Designing a nanobody against CutA

The target is the divalent-cation tolerance protein CutA from Paracoccaceae. The site combines a helical surface, strands bearing aromatic and acidic side chains, and adjoining loops.

Target sequence: MILRLLTYLSSPEAARALATALLDARLIACANIGPAVESHYTWDGARQVDAETQLWLKTRTDLRDRVMAEITRLHPYEVPLIAADEIDVNADYAAWVSDQTR

Starting nanobody sequence: EVQLQASGGGFVQPGGSLRLSCAASGAISKIYAMGWFRQAPGKEREFVSAIQVILVETHYYADSVKGRFTISRDNSKNTVYLQMNSLRAEDTATYYCAWVRKRFPNHYETYWGQGTQVTVSS

Computed backbone of the complex, before any changes:
């Protein structure tokens, strides 16, 4: 079992920068920078449509609080989504995740 | 609440140098960028320089000041600096520091400091 995290950034460059910082700190094993998405929401009573870049992260389950704190600290937004779920994966991948986050 | 204190202005001859500083105090929230704007009498406030401080540090300069002005910061003191070299009469203005929060993808909030006067005259 490993931890998977999801956050969004305003550009692929920002997603790469966040992923690089977390990899260098050995807080994650892998980052997947996903496609641009349309984010629809209401802000100050007005409907917004913005492009965002999806970012998936994989790490150890026991690093949850540390990784979420570091994402919060580094994230350009004051109000970012930082979602996390535990997922079952093949054993070799889980071992690799443990090795990369030592 | 963040309070911004700009200082370092003064009178200087053309070709001279000044260093402006802007210190933040109070309840400090996440800061996305810090920068300098200036306003001459009867003119609109114009961009001078900025430093993006979150994730990847990036320095920005208006064309009119490139090569003469340098923006920098001291992270331990929540302070941003503007080193102004080779000053010209047209640099005369009130200089304002600004700190920027990025609330959400395209939503920014700017805090302004009180201005500091820079006068370049022979």

Both chains are numbered sequentially, without an antibody numbering scheme. Every structure and outcome here is computed, not measured, and real binding may differ. Each design is made from, and compared with, the best so far, called the template.

Would I to M at position 54, with K to E at 102, make the binder better? Probably not; it is predicted to be worse. In CDR2, M54 keeps target L74 but loses P76. In CDR3, E102 loses lysine's hydrogen bond to target S10 and its packing on P76. An acid may also be unwelcome near target E78.

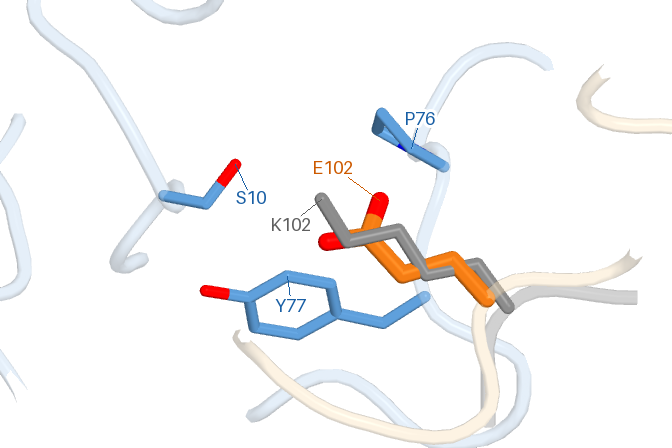
K to E at position 102 beside target S10, P76 and Y77, with the old side chain gray, the new one orange and target residues blue. Dashes in these pictures mark polar contacts in a single prediction; the text follows the consensus of the predictions, so the two can differ.

Do S to E at position 29 and R to N at 103 compromise binding? Yes, the prediction is worse. Position 29, in CDR1, makes no lasting contact either way. The likelier cause is N103, which still touches target W43 but loses the salt bridge to E78 and the backbone hydrogen bond to V79.

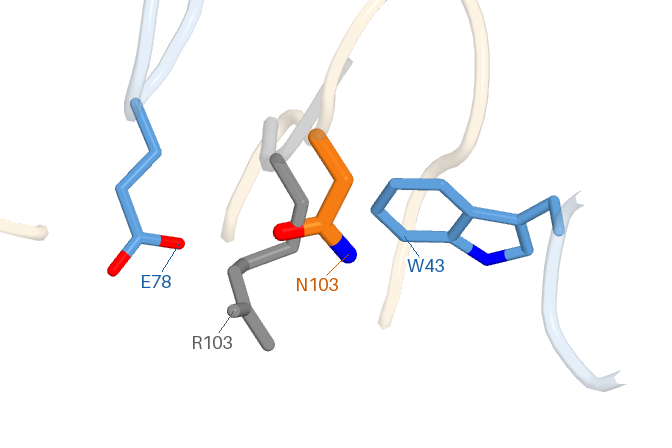
R to N at position 103, with target W43 and E78.

Is a design with K to W at position 102, R to N at 103 and F to W at 104 stronger or weaker? Much weaker, as modelled, with no reliable placement. The original residues bond to target S10 and E78 and cover Y41, W43 and V79. Two bulky tryptophans may not fit here.

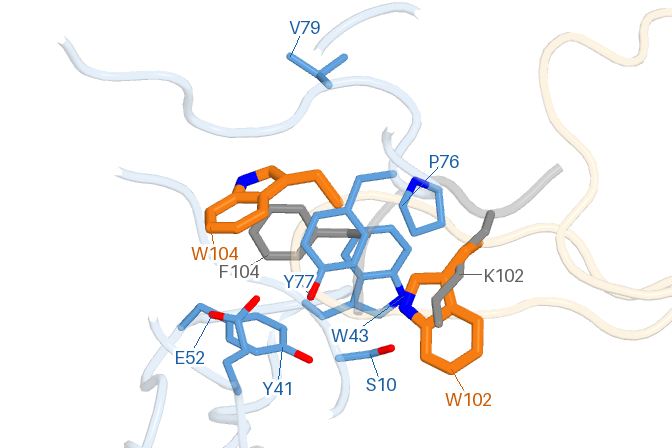
K to W at 102 and F to W at 104, with target S10, Y41, W43 and Y77.

Do S to G at position 29 and R to K at 101 help or hurt? Neither, by prediction, so the template stays. Position 29 remains free, and K101 preserves the salt bridge to target E78, suggesting that either positive side chain serves. Binder R103 gains packing on that glutamate, but binder E109 brings a like charge close.

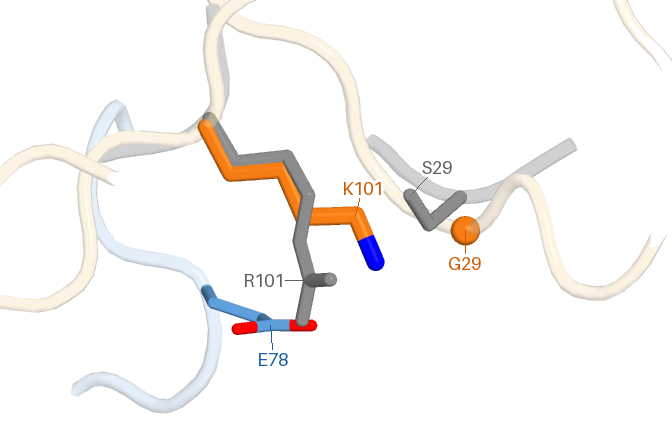
R to K at 101 and S to G at 29, with target E78.

Does a design with I to L at position 54 and L to A at 55 lose affinity? Yes, a loss is predicted, and its pose is uncertain. The template's L55 nestles against target A14, A17, L18, L74 and P76, a hydrophobic patch that alanine is probably too small to cover.

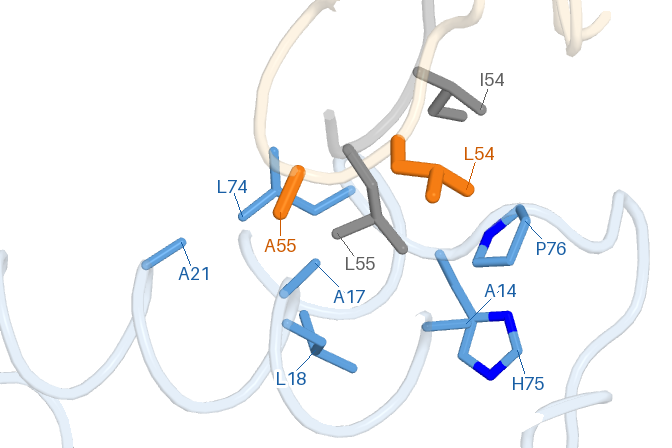
L to A at 55 and I to L at 54, with target A17, L18, L74 and P76.

Would K to W at position 30, K to N at 102 and H to V at 107 improve the binder? Probably not; it is predicted to be far worse and finds no dependable pose. The replacements remove side chains that hydrogen-bond to the target: K30 to the backbone of T72, H75 and Y77, K102 to S10, and H107 to Y41 and W43.

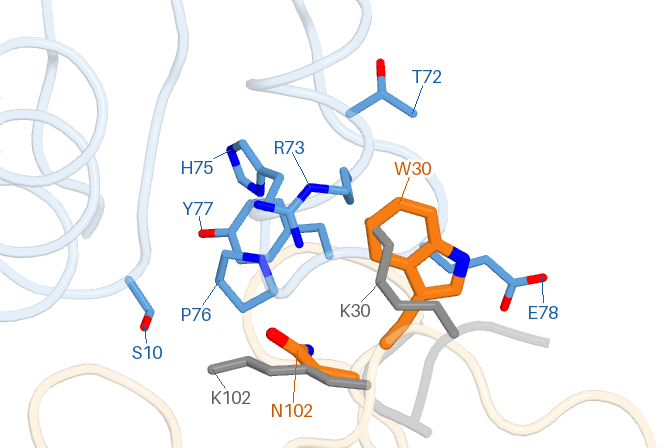
K to W at 30 and K to N at 102, with target S10, T72, H75 and Y77.

Do V to I at position 56, K to R at 102 and R to V at 103 compromise binding? No, they are a predicted improvement, and this becomes the template. Where valine only grazed target A17, the larger I56 packs against E13, A14 and A17. R102 retains lysine's contacts. V103 gives up the salt bridge to target E78 but, unlike asparagine, keeps the backbone bond to V79. That bond may matter more than the charge, and valine suits an extended backbone.

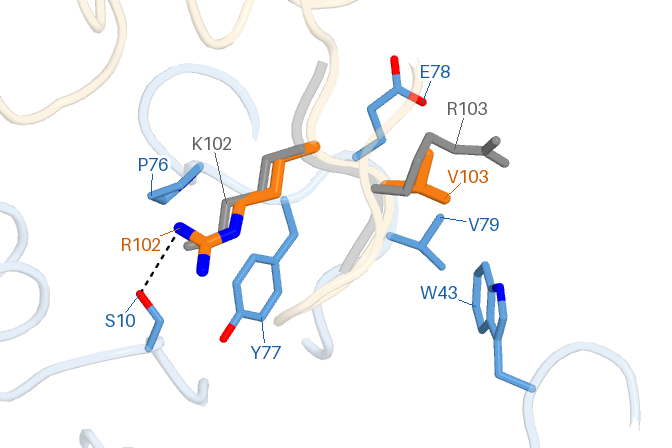
K to R at 102 and R to V at 103, with target S10, W43, E78 and V79.

Is a design with L to P at position 55, R to N at 102 and F to Y at 104 stronger or weaker? Weaker, in the prediction. P55 touches only target A17, the shorter N102 loses S10 and Y77, and binder V103 loses its bond to target V79. Y104 packs on target Y41 and W43 as phenylalanine did, so the other replacements look more responsible.

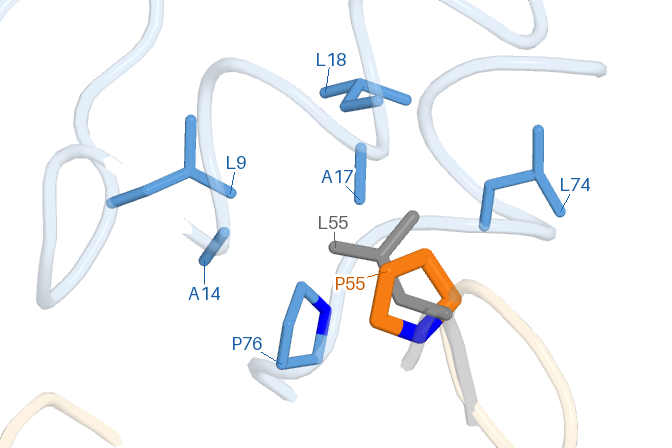
L to P at 55, with target A14, A17, L18 and P76.

Do I to V at position 54 and H to Y at 107 help or hurt? They are expected to hurt. The smaller V54 only brushes target L74, H75 and P76. Y107 still packs on target W43 but loses Y41, Q48 and both of histidine's hydrogen bonds, perhaps because its polar group sits farther out.

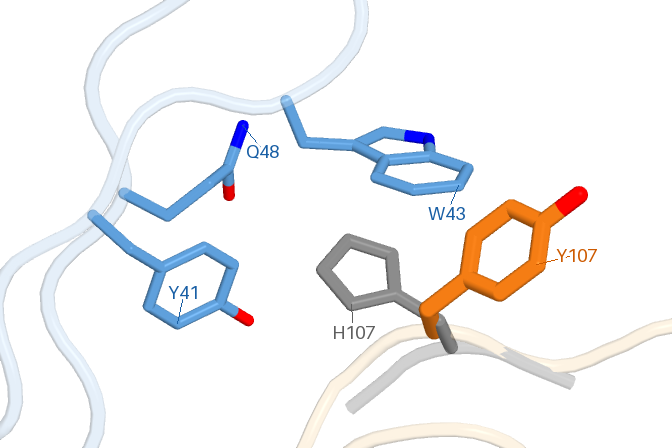
H to Y at 107, with target Y41, W43 and Q48.

Does a design with S to N at position 29 and L to Y at 55 lose affinity? Yes, the predicted loss is large, with no trustworthy pose. S29 hardly reaches target E78, so the likelier trouble is a large, polar-tipped ring on leucine's hydrophobic patch.

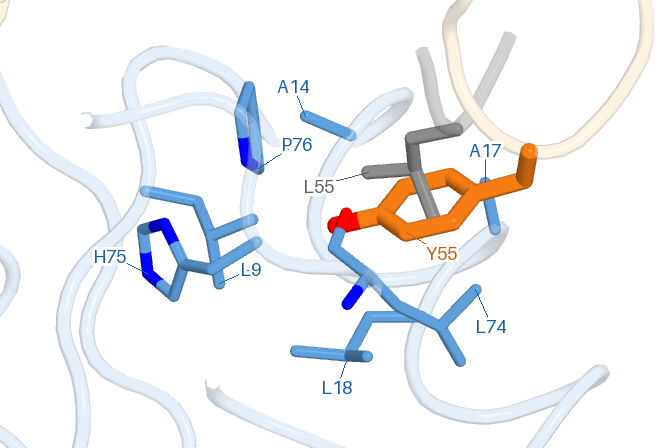
L to Y at 55, with target A14, A17, L18 and P76.

Would Y to H at position 32 and L to F at 55 make the binder better? Probably not; it is modelled as far worse, and its placement is unresolved. Both original residues rest on target P76, so changing them together may unsettle that shared support.

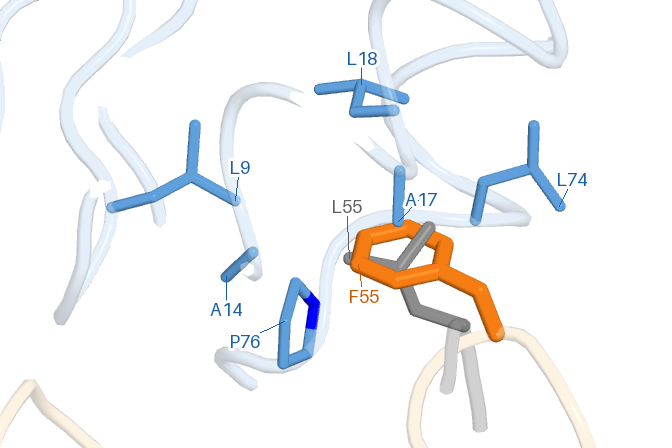
L to F at 55, with target A14, A17, L18 and P76.

Do L to W at position 55 and P to R at 105 compromise binding? Yes, the prediction is worse. W55 adds target L9 and L74, and R105 adds Y41 and a salt bridge to E52. However, binder Y32, I54 and I56 lose packing on target P76, L74 and E13, respectively. The added bulk may displace these neighbors.

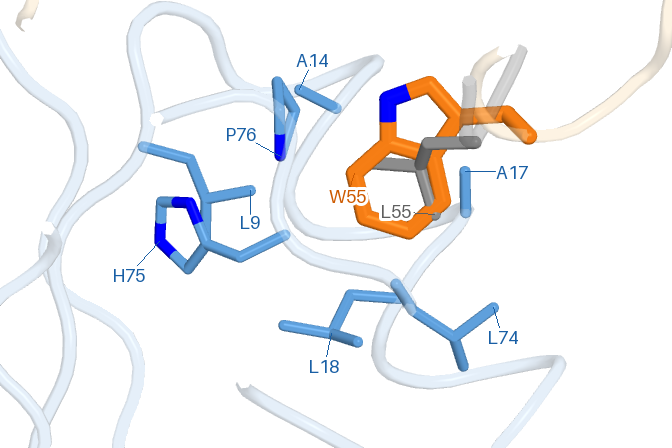
L to W at 55, with target L9, A17, L18 and L74.

Is a design with F to Y at position 104 and P to A at 105 stronger or weaker? Stronger, by prediction, and it becomes the template. Y104 keeps target Y41 and W43 and adds Y77. Proline packed on target D50, E52 and Y77, whereas A105 makes only glancing contacts, and binder N106 loses packing on D50. Alanine may let the tyrosine settle better, though the contacts do not fully explain the gain.

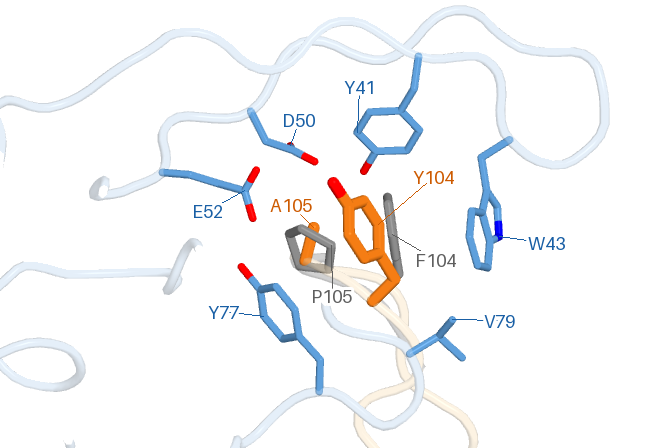
F to Y at 104 and P to A at 105, with target Y41, W43, E52 and Y77.

Do I to K at position 54 and E to Y at 109 help or hurt? They are predicted to help, and both enter the template. K54 trades packing on target L74 and P76 for a hydrogen bond to the R73 backbone, while binder K30 loses its bonds to the target backbone nearby. Y109 hydrogen-bonds to target W43, where glutamate had no stable partner. Removing an acid near target E78 may also contribute.

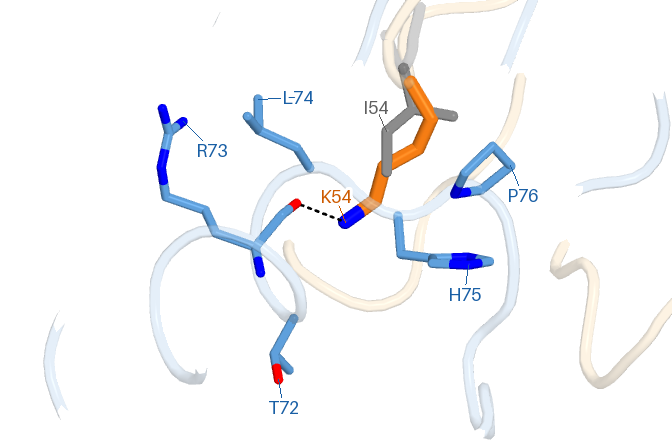
I to K at 54, with target R73, L74 and P76.

Does a design with L to V at position 55, A to Y at 105 and H to I at 107 lose affinity? Yes, a large loss is predicted. V55 loses target A14, and I107 retains only packing on W43, since it cannot form histidine's hydrogen bonds. Y105's packing on target S10, D50, A51 and Y77 apparently fails to compensate.

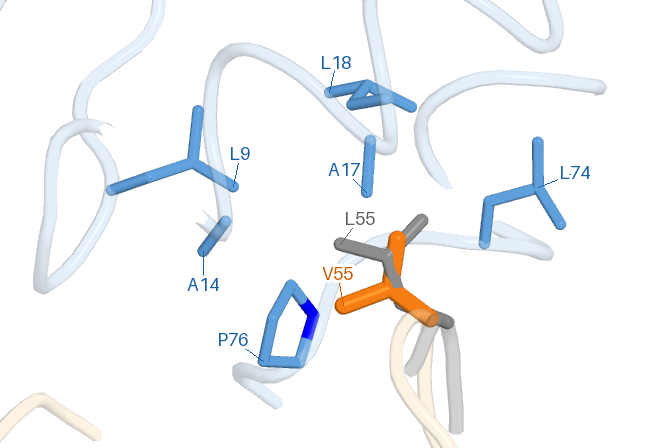
L to V at 55, with target A14, A17, L18 and P76.

Would L to F at position 55, Y to H at 104 and Y to L at 109 improve the binder? Probably not; it is predicted to be far worse. F55 shifts from target A14 and P76 toward A21 and L74. H104 bonds to the target's V79 backbone but loses tyrosine's packing on W43 and hydrogen bond to E52. Binder positions 107 and 109 both lose their bonds to target W43, which may be especially costly.

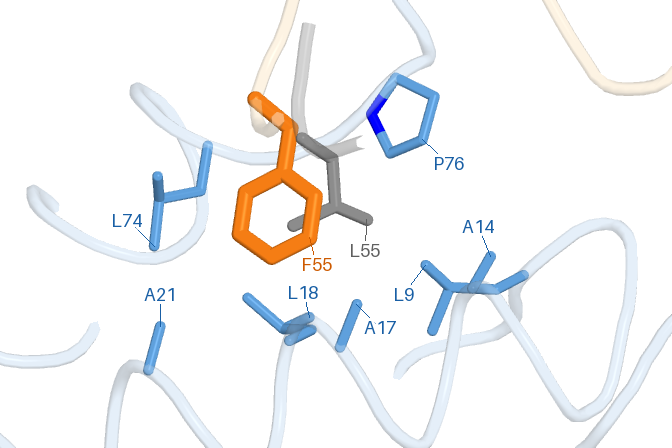
L to F at 55, with target A14, A21, L74 and P76.

Do L to W at position 55, I to F at 56 and Y to F at 109 compromise binding? Yes, severely in the model. W55 loses target L18 while reaching L74 and H75, F56 loses E13, and binder K54 lets go of target R73, suggesting a crowded CDR2. F109, lacking a hydroxyl, only packs on target W43, and binder H107's bond to that tryptophan also disappears.

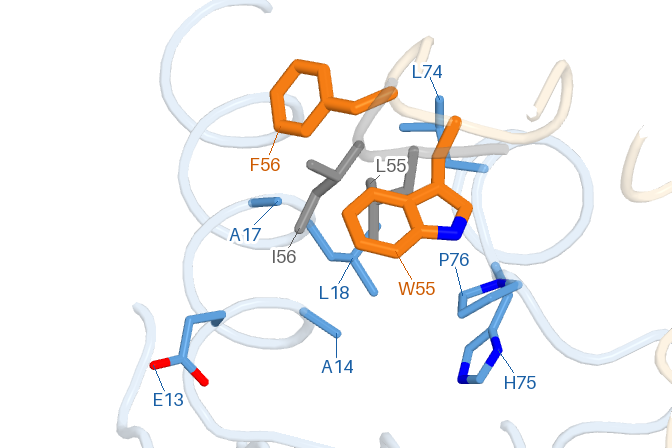
L to W at 55 and I to F at 56, with target E13, A17, L18 and L74.

Is a design with L to V at position 55, Y to R at 104 and A to S at 105 stronger or weaker? Weaker, as predicted. R104 keeps tyrosine's packing partners and forms a salt bridge with target E52, while S105 hydrogen-bonds to Y41 and D50. V55, however, loses target L18. Poorer hydrophobic fit, or the cost of stripping water from polar groups, may outweigh the new bonds.

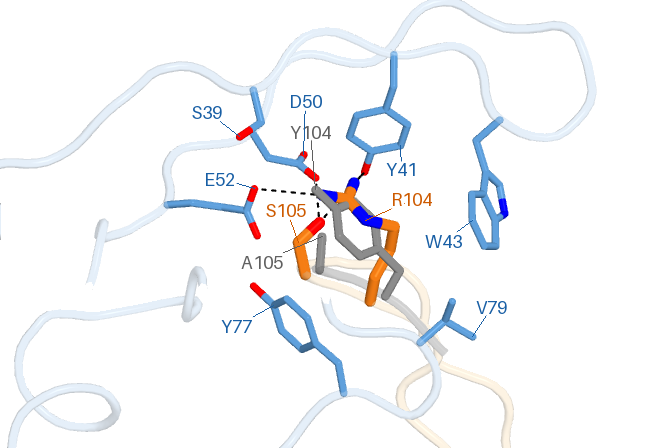
Y to R at 104 and A to S at 105, with target Y41, D50 and E52.

The best design is the template carrying the replacements K54, I56, R102, V103, Y104, A105 and Y109. It is predicted to be far better than the start, with a confidently modelled interface.

Final sequence: EVQLQASGGGFVQPGGSLRLSCAASGAISKIYAMGWFRQAPGKEREFVSAIQVKLIETHYYADSVKGRFTISRDNSKNTVYLQMNSLRAEDTATYYCAWVRRVYANHYYTYWGQGTQVTVSS

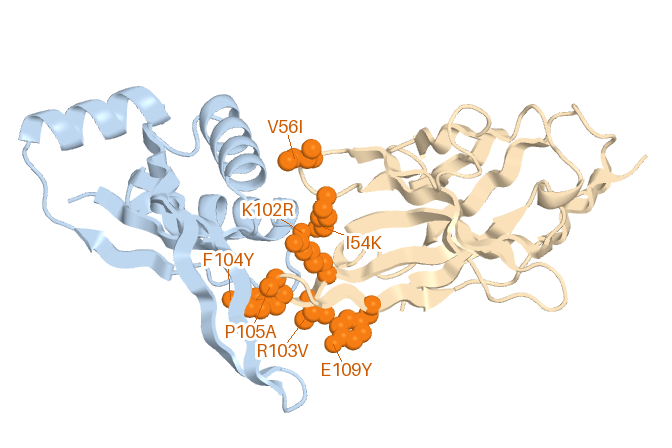
The final complex, with the target pale blue, the binder pale orange and side chains that differ from the start as orange spheres.

What does this target want from a binder? Because the replacements come in groups, individual roles are inferred. On the helical side, the predictions favor leucine at binder position 55, covering target A14, A17, L18 and P76, flanked by isoleucine at 56 and a lysine at 54 that reaches the target backbone. Binder Y32 also rests on target P76.

In CDR3, they favor a positive charge at 101 for target E78, a long positive side chain at 102 for S10, and valine at 103, preserving backbone bonds to E78 and V79. Around target Y41 and W43, they favor tyrosine at 104, a small neighbor at 105, and hydrogen-bonding rings: histidine at 107 and tyrosine at 109.

The predictions discourage shrinking or enlarging binder L55, shortening 102 or making it acidic, and sacrificing hydrogen bonds to target W43. Extra contacts or salt bridges do not by themselves make a better predicted binder.